# Designing a minibinder against a DUF4255 domain-containing protein

The target is a DUF4255 domain-containing protein from an Acidobacteriota bacterium.

Target sequence: MQAAKDSFFRALQAHLASVNPARTITVDGVVRPAMLVVENEPYPPPKLFFNTFYIHWLGALAVRPFARTLAPRYEQTAQVEYFVQGSPSLQKPFADRGRVTAQLDRELIEILFPGFTEKLDHSATPPQSLGSLLLWHWSPDLRTIADGGVLRRIATVNVSFYLEPIPN

Starting binder sequence: LSKFRNLKKTLYDKETGIKITLDYYVTDEDFDEAERLVKKYFKAERKARRPDSTFEDAEKAMDAYDELNAFLMELEEKEEAAQ

The predicted pose of the binder on its target:
Amino acid sequence: MQAAKDSFFRALQAHLASVNPARTITVDGVVRPAMLVVENEPYPPPKLFFNTFYIHWLGALAVRPFARTLAPRYEQTAQVEYFVQGSPSLQKPFADRGRVTAQLDRELIEILFPGFTEKLDHSATPPQSLGSLLLWHWSPDLRTIADGGVLRRIATVNVSFYLEPIPN
Amino acid sequence: LSKFRNLKKTLYDKETGIKITLDYYVTDEDFDEAERLVKKYFKAERKARRPDSTFEDAEKAMDAYDELNAFLMELEEKEEAAQ
Repeated sequence: MQAAKDSFFRALQAHLASVNPARTITVDGVVRPAMLVVENEPYPPPKLFFNTFYIHWLGALAVRPFARTLAPRYEQTAQVEYFVQGSPSLQKPFADRGRVTAQLDRELIEILFPGFTEKLDHSATPPQSLGSLLLWHWSPDLRTIADGGVLRRIATVNVSFYLEPIPN
Repeated sequence: LSKFRNLKKTLYDKETGIKITLDYYVTDEDFDEAERLVKKYFKAERKARRPDSTFEDAEKAMDAYDELNAFLMELEEKEEAAQ
């Protein structure tokens, strides 16, 4: 299960690096694509990185019934989302968010669509194809929550994992 | 009236590296269908693993997995009931 979630994160991270190589953050002195995972901690995080995509895992992992000789198929919902802060120095504090959200929406759509063909195992060097091991389905809609000068945009994704080697 | 017997076969797809061992107390007819569905799944998975695969190729591989899975689960139920 953890390896499958790591694979989804790395697939989206690789997609972001391809779509916009300049969208980066610095974590522990290392520059990397601006993508973070939130799991097993309060959400939204108390310290937000704006203009950064978050993968927020929701709900329980669902294990579909499977025959004894087959690798199990797992499903879980993730929210892939970003936060934008309006400029507090402007007379119209939300005016510049339109340009920022337009760019982030384009990147989010390109990262998520199509949800299967560039699935790579980044634990390998060079990265190896996951094939149909990782498949996600996004009903292409974006939910918006605007509160207190912060805009949150959310893509809800159903993620399927199968045929992944399970470390034990 | 078809008779149950112990049937075992390991199916290996060289291109994808997927190995499936069928080992059931089942009828010959059901075992042949299981083998057919495994081969159908292998074919769909080969296509889905090509660098130029499409979303439709990935969905067909998932559908083939689901069809095989459902049938094998039915075999497991039949096997259990026959024991």

Every structure and every effect on binding described here is computed rather than measured.

## Round 1: phenylalanine 55 to serine, glutamate 79 to arginine

Is binding impaired by changing the binder's phenylalanine 55 to serine and glutamate 79 to arginine?

Yes, predicted binding is impaired. Ser55 keeps the ring's contact with target Phe116 but no longer reaches Leu135. Arg79 replaces a salt bridge to target Arg68 with a like charge, and binder Asp23 and Tyr24 lose that arginine too. Either change could be responsible. The starting design remains the template, the best design so far and the basis for the next round.

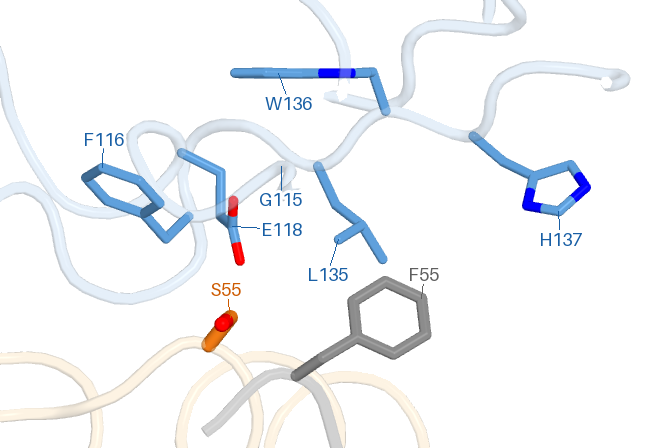
Binder phenylalanine 55 (gray) changes to serine (orange) near target Phe116 and Leu135 (blue). Dashes in these pictures mark polar contacts in a single prediction; some don't hold up in repeat predictions, and the text doesn't count them.

## Round 2: aspartate 23 to histidine, methionine 73 to leucine

Would histidine at 23 and leucine at 73 compromise the binder's hold?

Unlikely; the modelled hold stays about the same, and the template is unchanged. Binder residue 23 bonds to target Arg68 through its backbone, which histidine also offers. Leucine, hydrophobic like methionine, still covers target Pro65, Phe66 and Ala67.

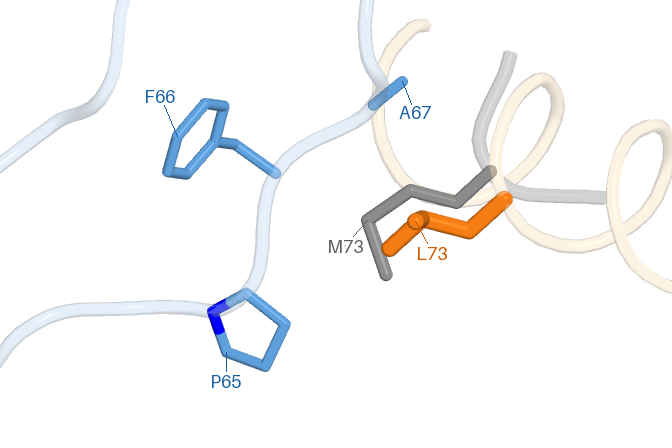
Binder methionine 73 changes to leucine beside target Pro65, Phe66 and Ala67.

## Round 3: isoleucine 20 to methionine, leucine 68 to methionine

Could methionines at 20 and 68 cost the binder some grip?

Yes, the predicted grip loosens, so neither is kept. Both positions still rest on target Leu70, and new contacts appear elsewhere, so the contacts do not explain the loss.

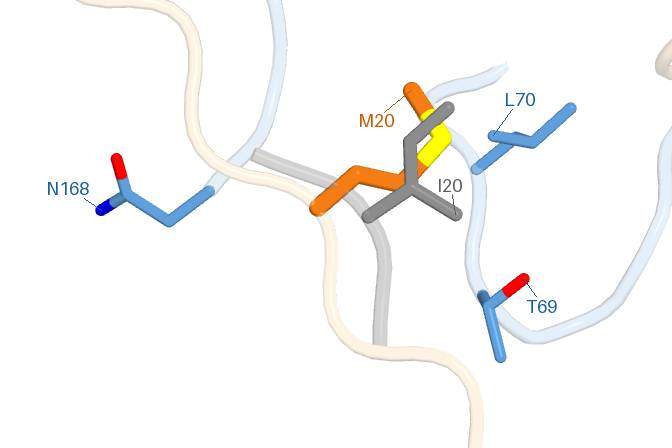
Binder isoleucine 20 changes to methionine near target Thr69 and Leu70.

## Round 4: isoleucine 18 to tyrosine, glutamate 79 to leucine

Would tyrosine at 18 and leucine at 79 strengthen the binder's grip?

No, the computed grip weakens, and both are dropped. Binder Ile18 has no steady target contact in the template, while Glu79 pairs with target Arg68. Leucine cannot form that salt bridge, but the new complex is too uncertain to establish a cause.

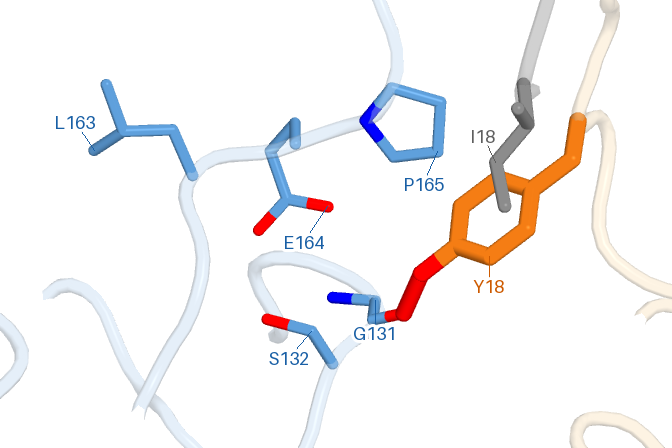
Binder isoleucine 18 changes to tyrosine near target Gly131 and Ser132.

## Round 5: asparagine 69 to proline, glutamate 76 to aspartate

Is proline at 69 with aspartate at 76 deleterious to binding?

Yes, the pair is predicted to be severely deleterious and is discarded. In the template, Asn69 bonds to the backbone of target Pro65 and Ala67, and Glu76 to that of Arg68. No reliable pose emerges for the variant. Proline may distort the binder's second helix, and the shorter aspartate may fail to reach.

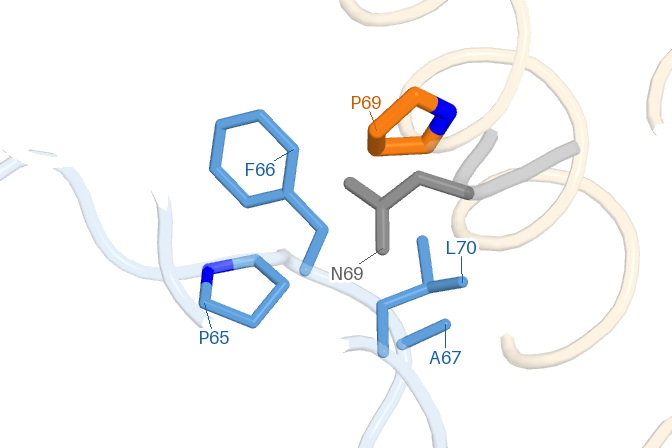
Binder asparagine 69 changes to proline near target Pro65, Phe66 and Ala67.

## Round 6: glutamate 45 to leucine, tyrosine 65 to arginine

Is binding impaired by leucine at 45 and arginine at 65?

Not at all; predicted binding is enhanced, and both enter the template. Leu45 trades a hydrogen bond to target Ser132 for packing against Ser132 and Leu133. Arg65 gives up tyrosine's contacts with target Leu70 and Arg73, retains Tyr162 and the Ala71 backbone bond, and adds a salt bridge to Glu164.

The binder also shifts, bringing its Ile18 against target Gly131 and its Arg49 to target Glu118 and Ser129. This wider footprint may explain the gain, though neither change can be credited alone.

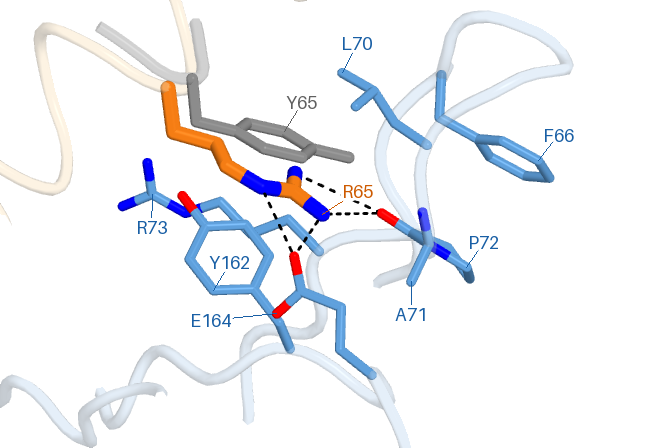
Binder tyrosine 65 changes to arginine near target Ala71, Tyr162 and Glu164.

## Round 7: asparagine 69 to glutamine

Would changing asparagine 69 to glutamine compromise the binder's hold?

Unlikely; the hold is expected to tighten, and Gln69 joins the template. It still lies against target Phe66 and Leu70, but its bonds to the target backbone move from Pro65 and Ala67 to Ala67, Leu70 and Ala71. The extra methylene probably places the amide better within this loop. Binder Glu76 also gains a salt bridge to target Arg68, while binder Glu59 slips off target Leu135.

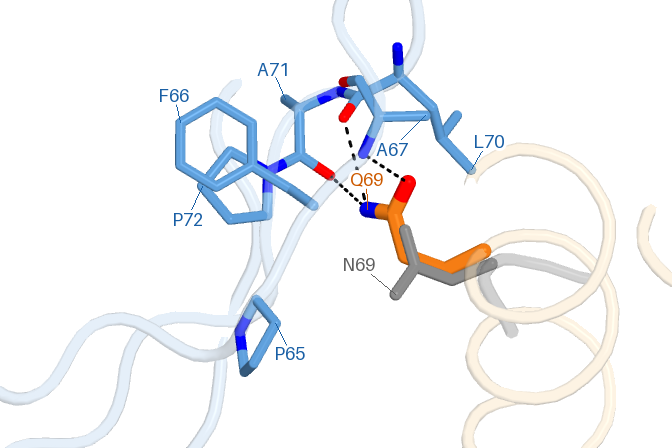
Binder asparagine 69 changes to glutamine beside target Ala67, Leu70 and Ala71.

## Round 8: serine 53 to glycine, methionine 62 to phenylalanine

Could glycine at 53 and phenylalanine at 62 cost the binder some grip?

No, the predicted grip tightens, and both are carried forward. Phe62 keeps methionine's contacts with target Leu135, Ser160 and Tyr162 and adds Arg73, Leu133 and Leu134. Gly53 largely loses serine's contact with target Phe116. A broad ring filling a mostly hydrophobic patch is the likelier explanation, although it is not tested alone.

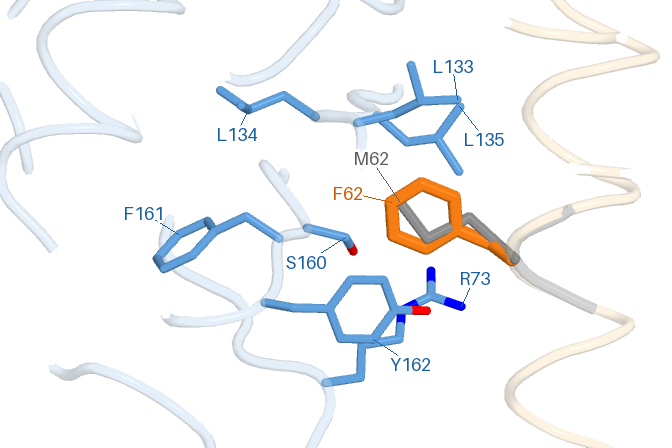
Binder methionine 62 changes to phenylalanine near target Leu133, Leu135 and Tyr162.

## Round 9: tyrosine 24 to methionine, alanine 58 to lysine

Would methionine at 24 and lysine at 58 strengthen the binder's grip?

No, the modelled grip weakens greatly, and the template stands. Met24 loses tyrosine's packing against target Arg68 and Thr69 and its hydrogen bond to Thr69. Lys58 touches target Phe116, as alanine does, and also Leu133, placing a charge beside hydrophobic residues. Both changes could hurt.

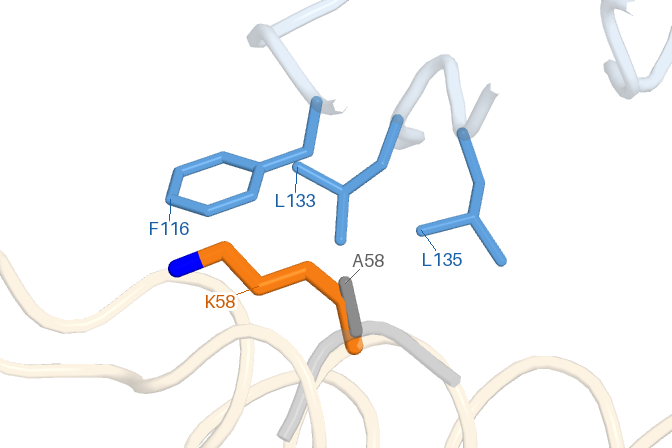
Binder alanine 58 changes to lysine near target Phe116 and Leu133.

## Round 10: lysine 39 to leucine

Is changing the binder's lysine 39 to leucine deleterious to binding?

No, it is predicted to be roughly neutral and is not adopted. Neither side chain at this position in the first helix makes lasting contact with the target.

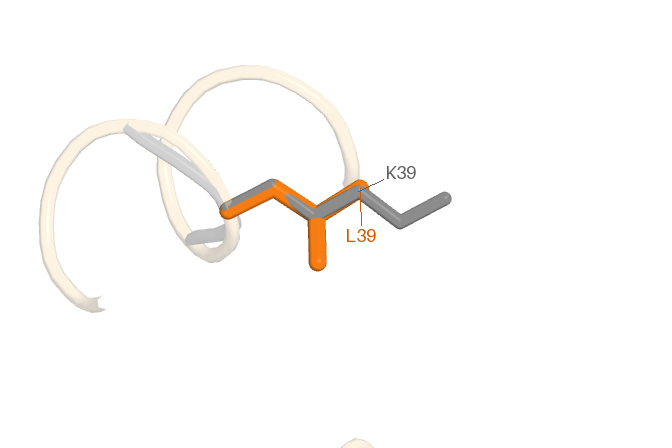
Binder lysine 39 changes to leucine, with no target residue close enough to draw.

## Round 11: arginine 49 to glutamate, phenylalanine 55 to leucine

Is binding impaired by glutamate at 49 and leucine at 55?

Yes, computed binding is heavily impaired, so both are dropped. Glu49 puts a negative charge beside target Glu118, arginine's salt bridge partner, and loses the bond to Ser129. Leu55 keeps target Gly115 and Phe116 but lacks the ring's reach to Leu135 and His137. Repulsion and reduced packing may both contribute.

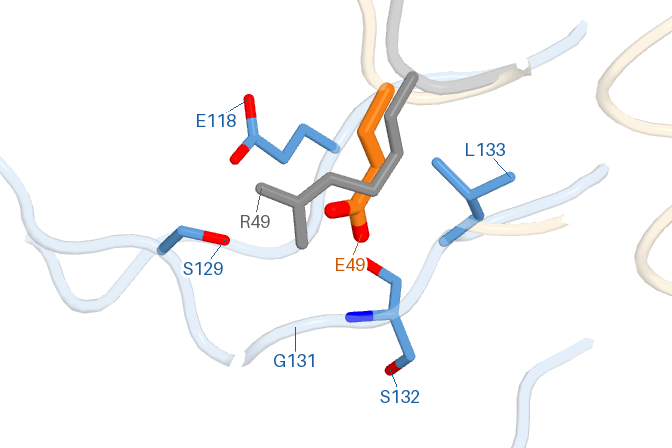
Binder arginine 49 changes to glutamate near target Glu118 and Ser129.

## Round 12: glutamate 59 to tryptophan, arginine 65 to glutamate

Would tryptophan at 59 and glutamate at 65 compromise the binder's hold?

Yes, the predicted hold is far weaker, and neither is kept. Trp59 stays on target Leu135 but loses the hydrogen bond to His137. Glu65 bonds to target Tyr162 but leaves Leu70 and the Ala71 backbone, whose carbonyl presumably needs a donor that glutamate lacks. The two effects cannot be separated.

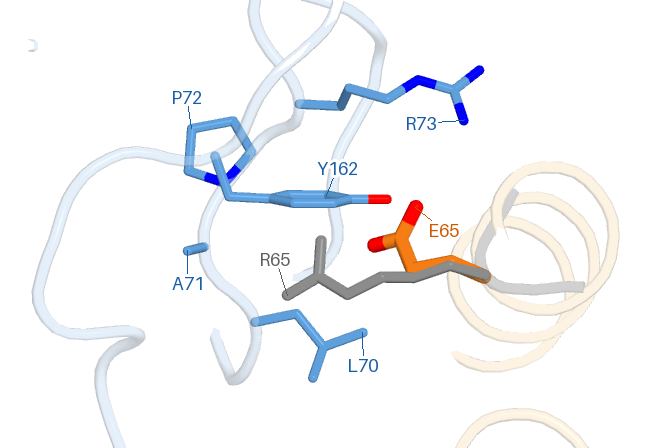
Binder arginine 65 changes to glutamate near target Leu70, Ala71 and Tyr162.

## Round 13: arginine 49 to histidine, glutamate 59 to threonine

Could histidine at 49 and threonine at 59 cost the binder some grip?

No, the modelled grip stays much as before, and the template is retained. His49 replaces arginine's polar bonds with packing against target Glu118, Gly131, Ser132 and Leu133. Thr59 loses the bond to target His137 and only grazes Leu135. Neither the Glu118 salt bridge nor the His137 bond therefore seems essential.

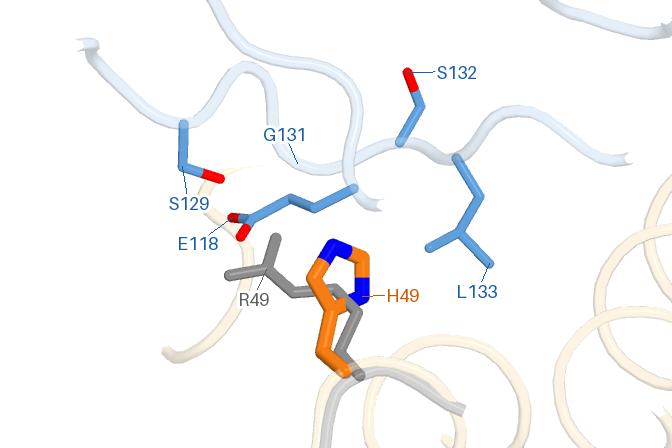
Binder arginine 49 changes to histidine near target Glu118 and Leu133.

## Round 14: threonine 10 to tyrosine

Would changing threonine 10 to tyrosine strengthen the binder's grip?

No, predicted binding stays roughly where it was, and threonine remains. Neither residue steadily engages the target from this spot on the binder's first strand.

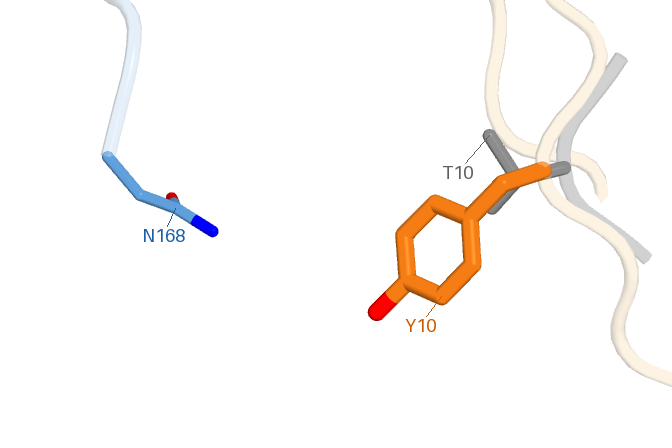
Binder threonine 10 changes to tyrosine, shown with target Asn168.

## Round 15: glutamate 76 to tyrosine

Is changing the binder's glutamate 76 to tyrosine deleterious to binding?

Yes, it is predicted to be deleterious, so glutamate stays. Tyrosine still leans on target Arg68 but loses the salt bridge, the bond to its backbone and the contact with Ala67. Binder Gln69 also exchanges its bonds to target Ala67 and Leu70 for one to Pro65. Glutamate appears to help seat this whole loop.

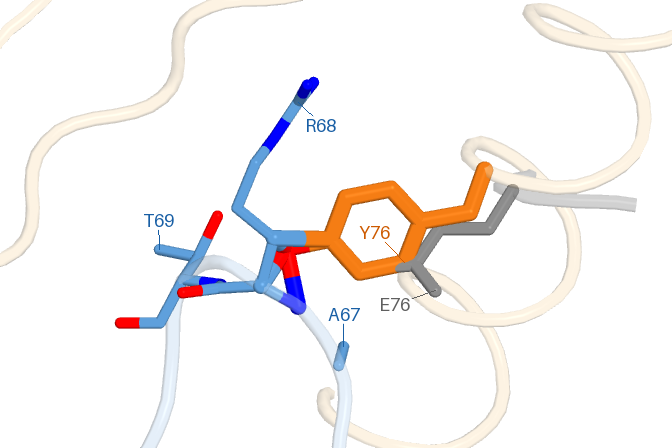
Binder glutamate 76 changes to tyrosine beside target Ala67 and Arg68.

## Round 16: arginine 49 to leucine, methionine 73 to threonine

Is binding impaired by leucine at 49 and threonine at 73?

Yes, modelled binding is impaired, and both are set aside. Leu49 touches target Glu118, Gly131 and Leu133 without polar bonds. Thr73 leaves target Pro65 and only brushes Phe66 and Ala67, while binder Glu76 loses its salt bridge to target Arg68. Since round 13 tolerates losing the bonds at 49, threonine is the likelier cause, though that is unproven.

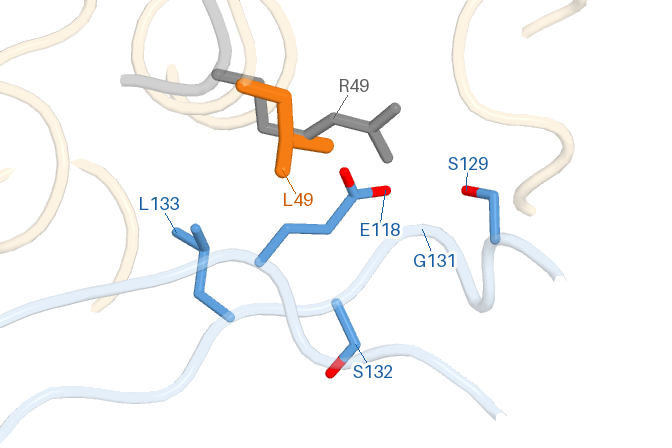
Binder arginine 49 changes to leucine near target Glu118, Gly131 and Leu133.

## Round 17: glycine 53 to alanine

Would changing glycine 53 to alanine compromise the binder's hold?

Unlikely; the predicted hold is about the same, and glycine stays. The added methyl in this binder loop meets target Phe116, while binder Arg49 loses contact with target Leu133.

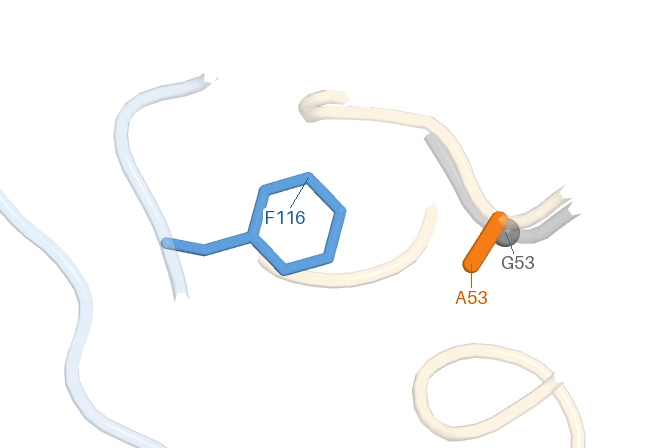
Binder glycine 53 changes to alanine beside target Phe116.

## The final design and what this target wants

The best design is the template from round 8, predicted to bind far better than the start, with a confidently modelled interface. It carries Leu45, Gly53, Phe62, Arg65 and Gln69.

Final binder sequence: LSKFRNLKKTLYDKETGIKITLDYYVTDEDFDEAERLVKKYFKALRKARRPDGTFEDAEKAFDARDELQAFLMELEEKEEAAQ

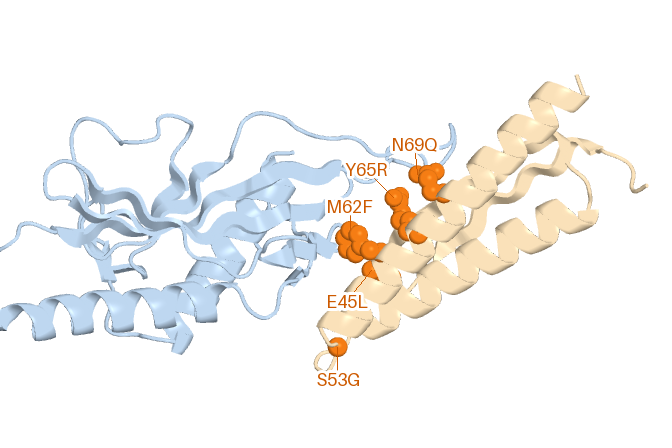
The final complex shows the target in pale blue, the binder in pale orange and the changed side chains as orange spheres.

The predictions favor a binder whose second helix carries most of the interface. Along the target loop from Pro65 to Ala71, they favor a hydrogen bond donor at binder position 65, glutamine at 69, methionine or leucine at 73, and glutamates at 76 and 79 facing target Arg68. Binder Tyr24 flanks this loop, while binder Ile20 and Leu68 cover target Leu70.

Across the target strands bearing Phe116, Leu133 and Leu135, they favor aromatic rings at binder positions 55 and 62, alanine at 58, leucine at 45, and arginine or histidine at 49. Binder positions 10, 23, 39 and 53 tolerate the alternatives tried.

They disfavor like charges beside target Arg68 or Glu118 and, in the binder, lysine at 58, glutamate at 65, proline at 69 and smaller polar residues at 55 or 73. Most of these preferences are inferred from paired changes; those for Gln69 and Glu76 have the support of single ones.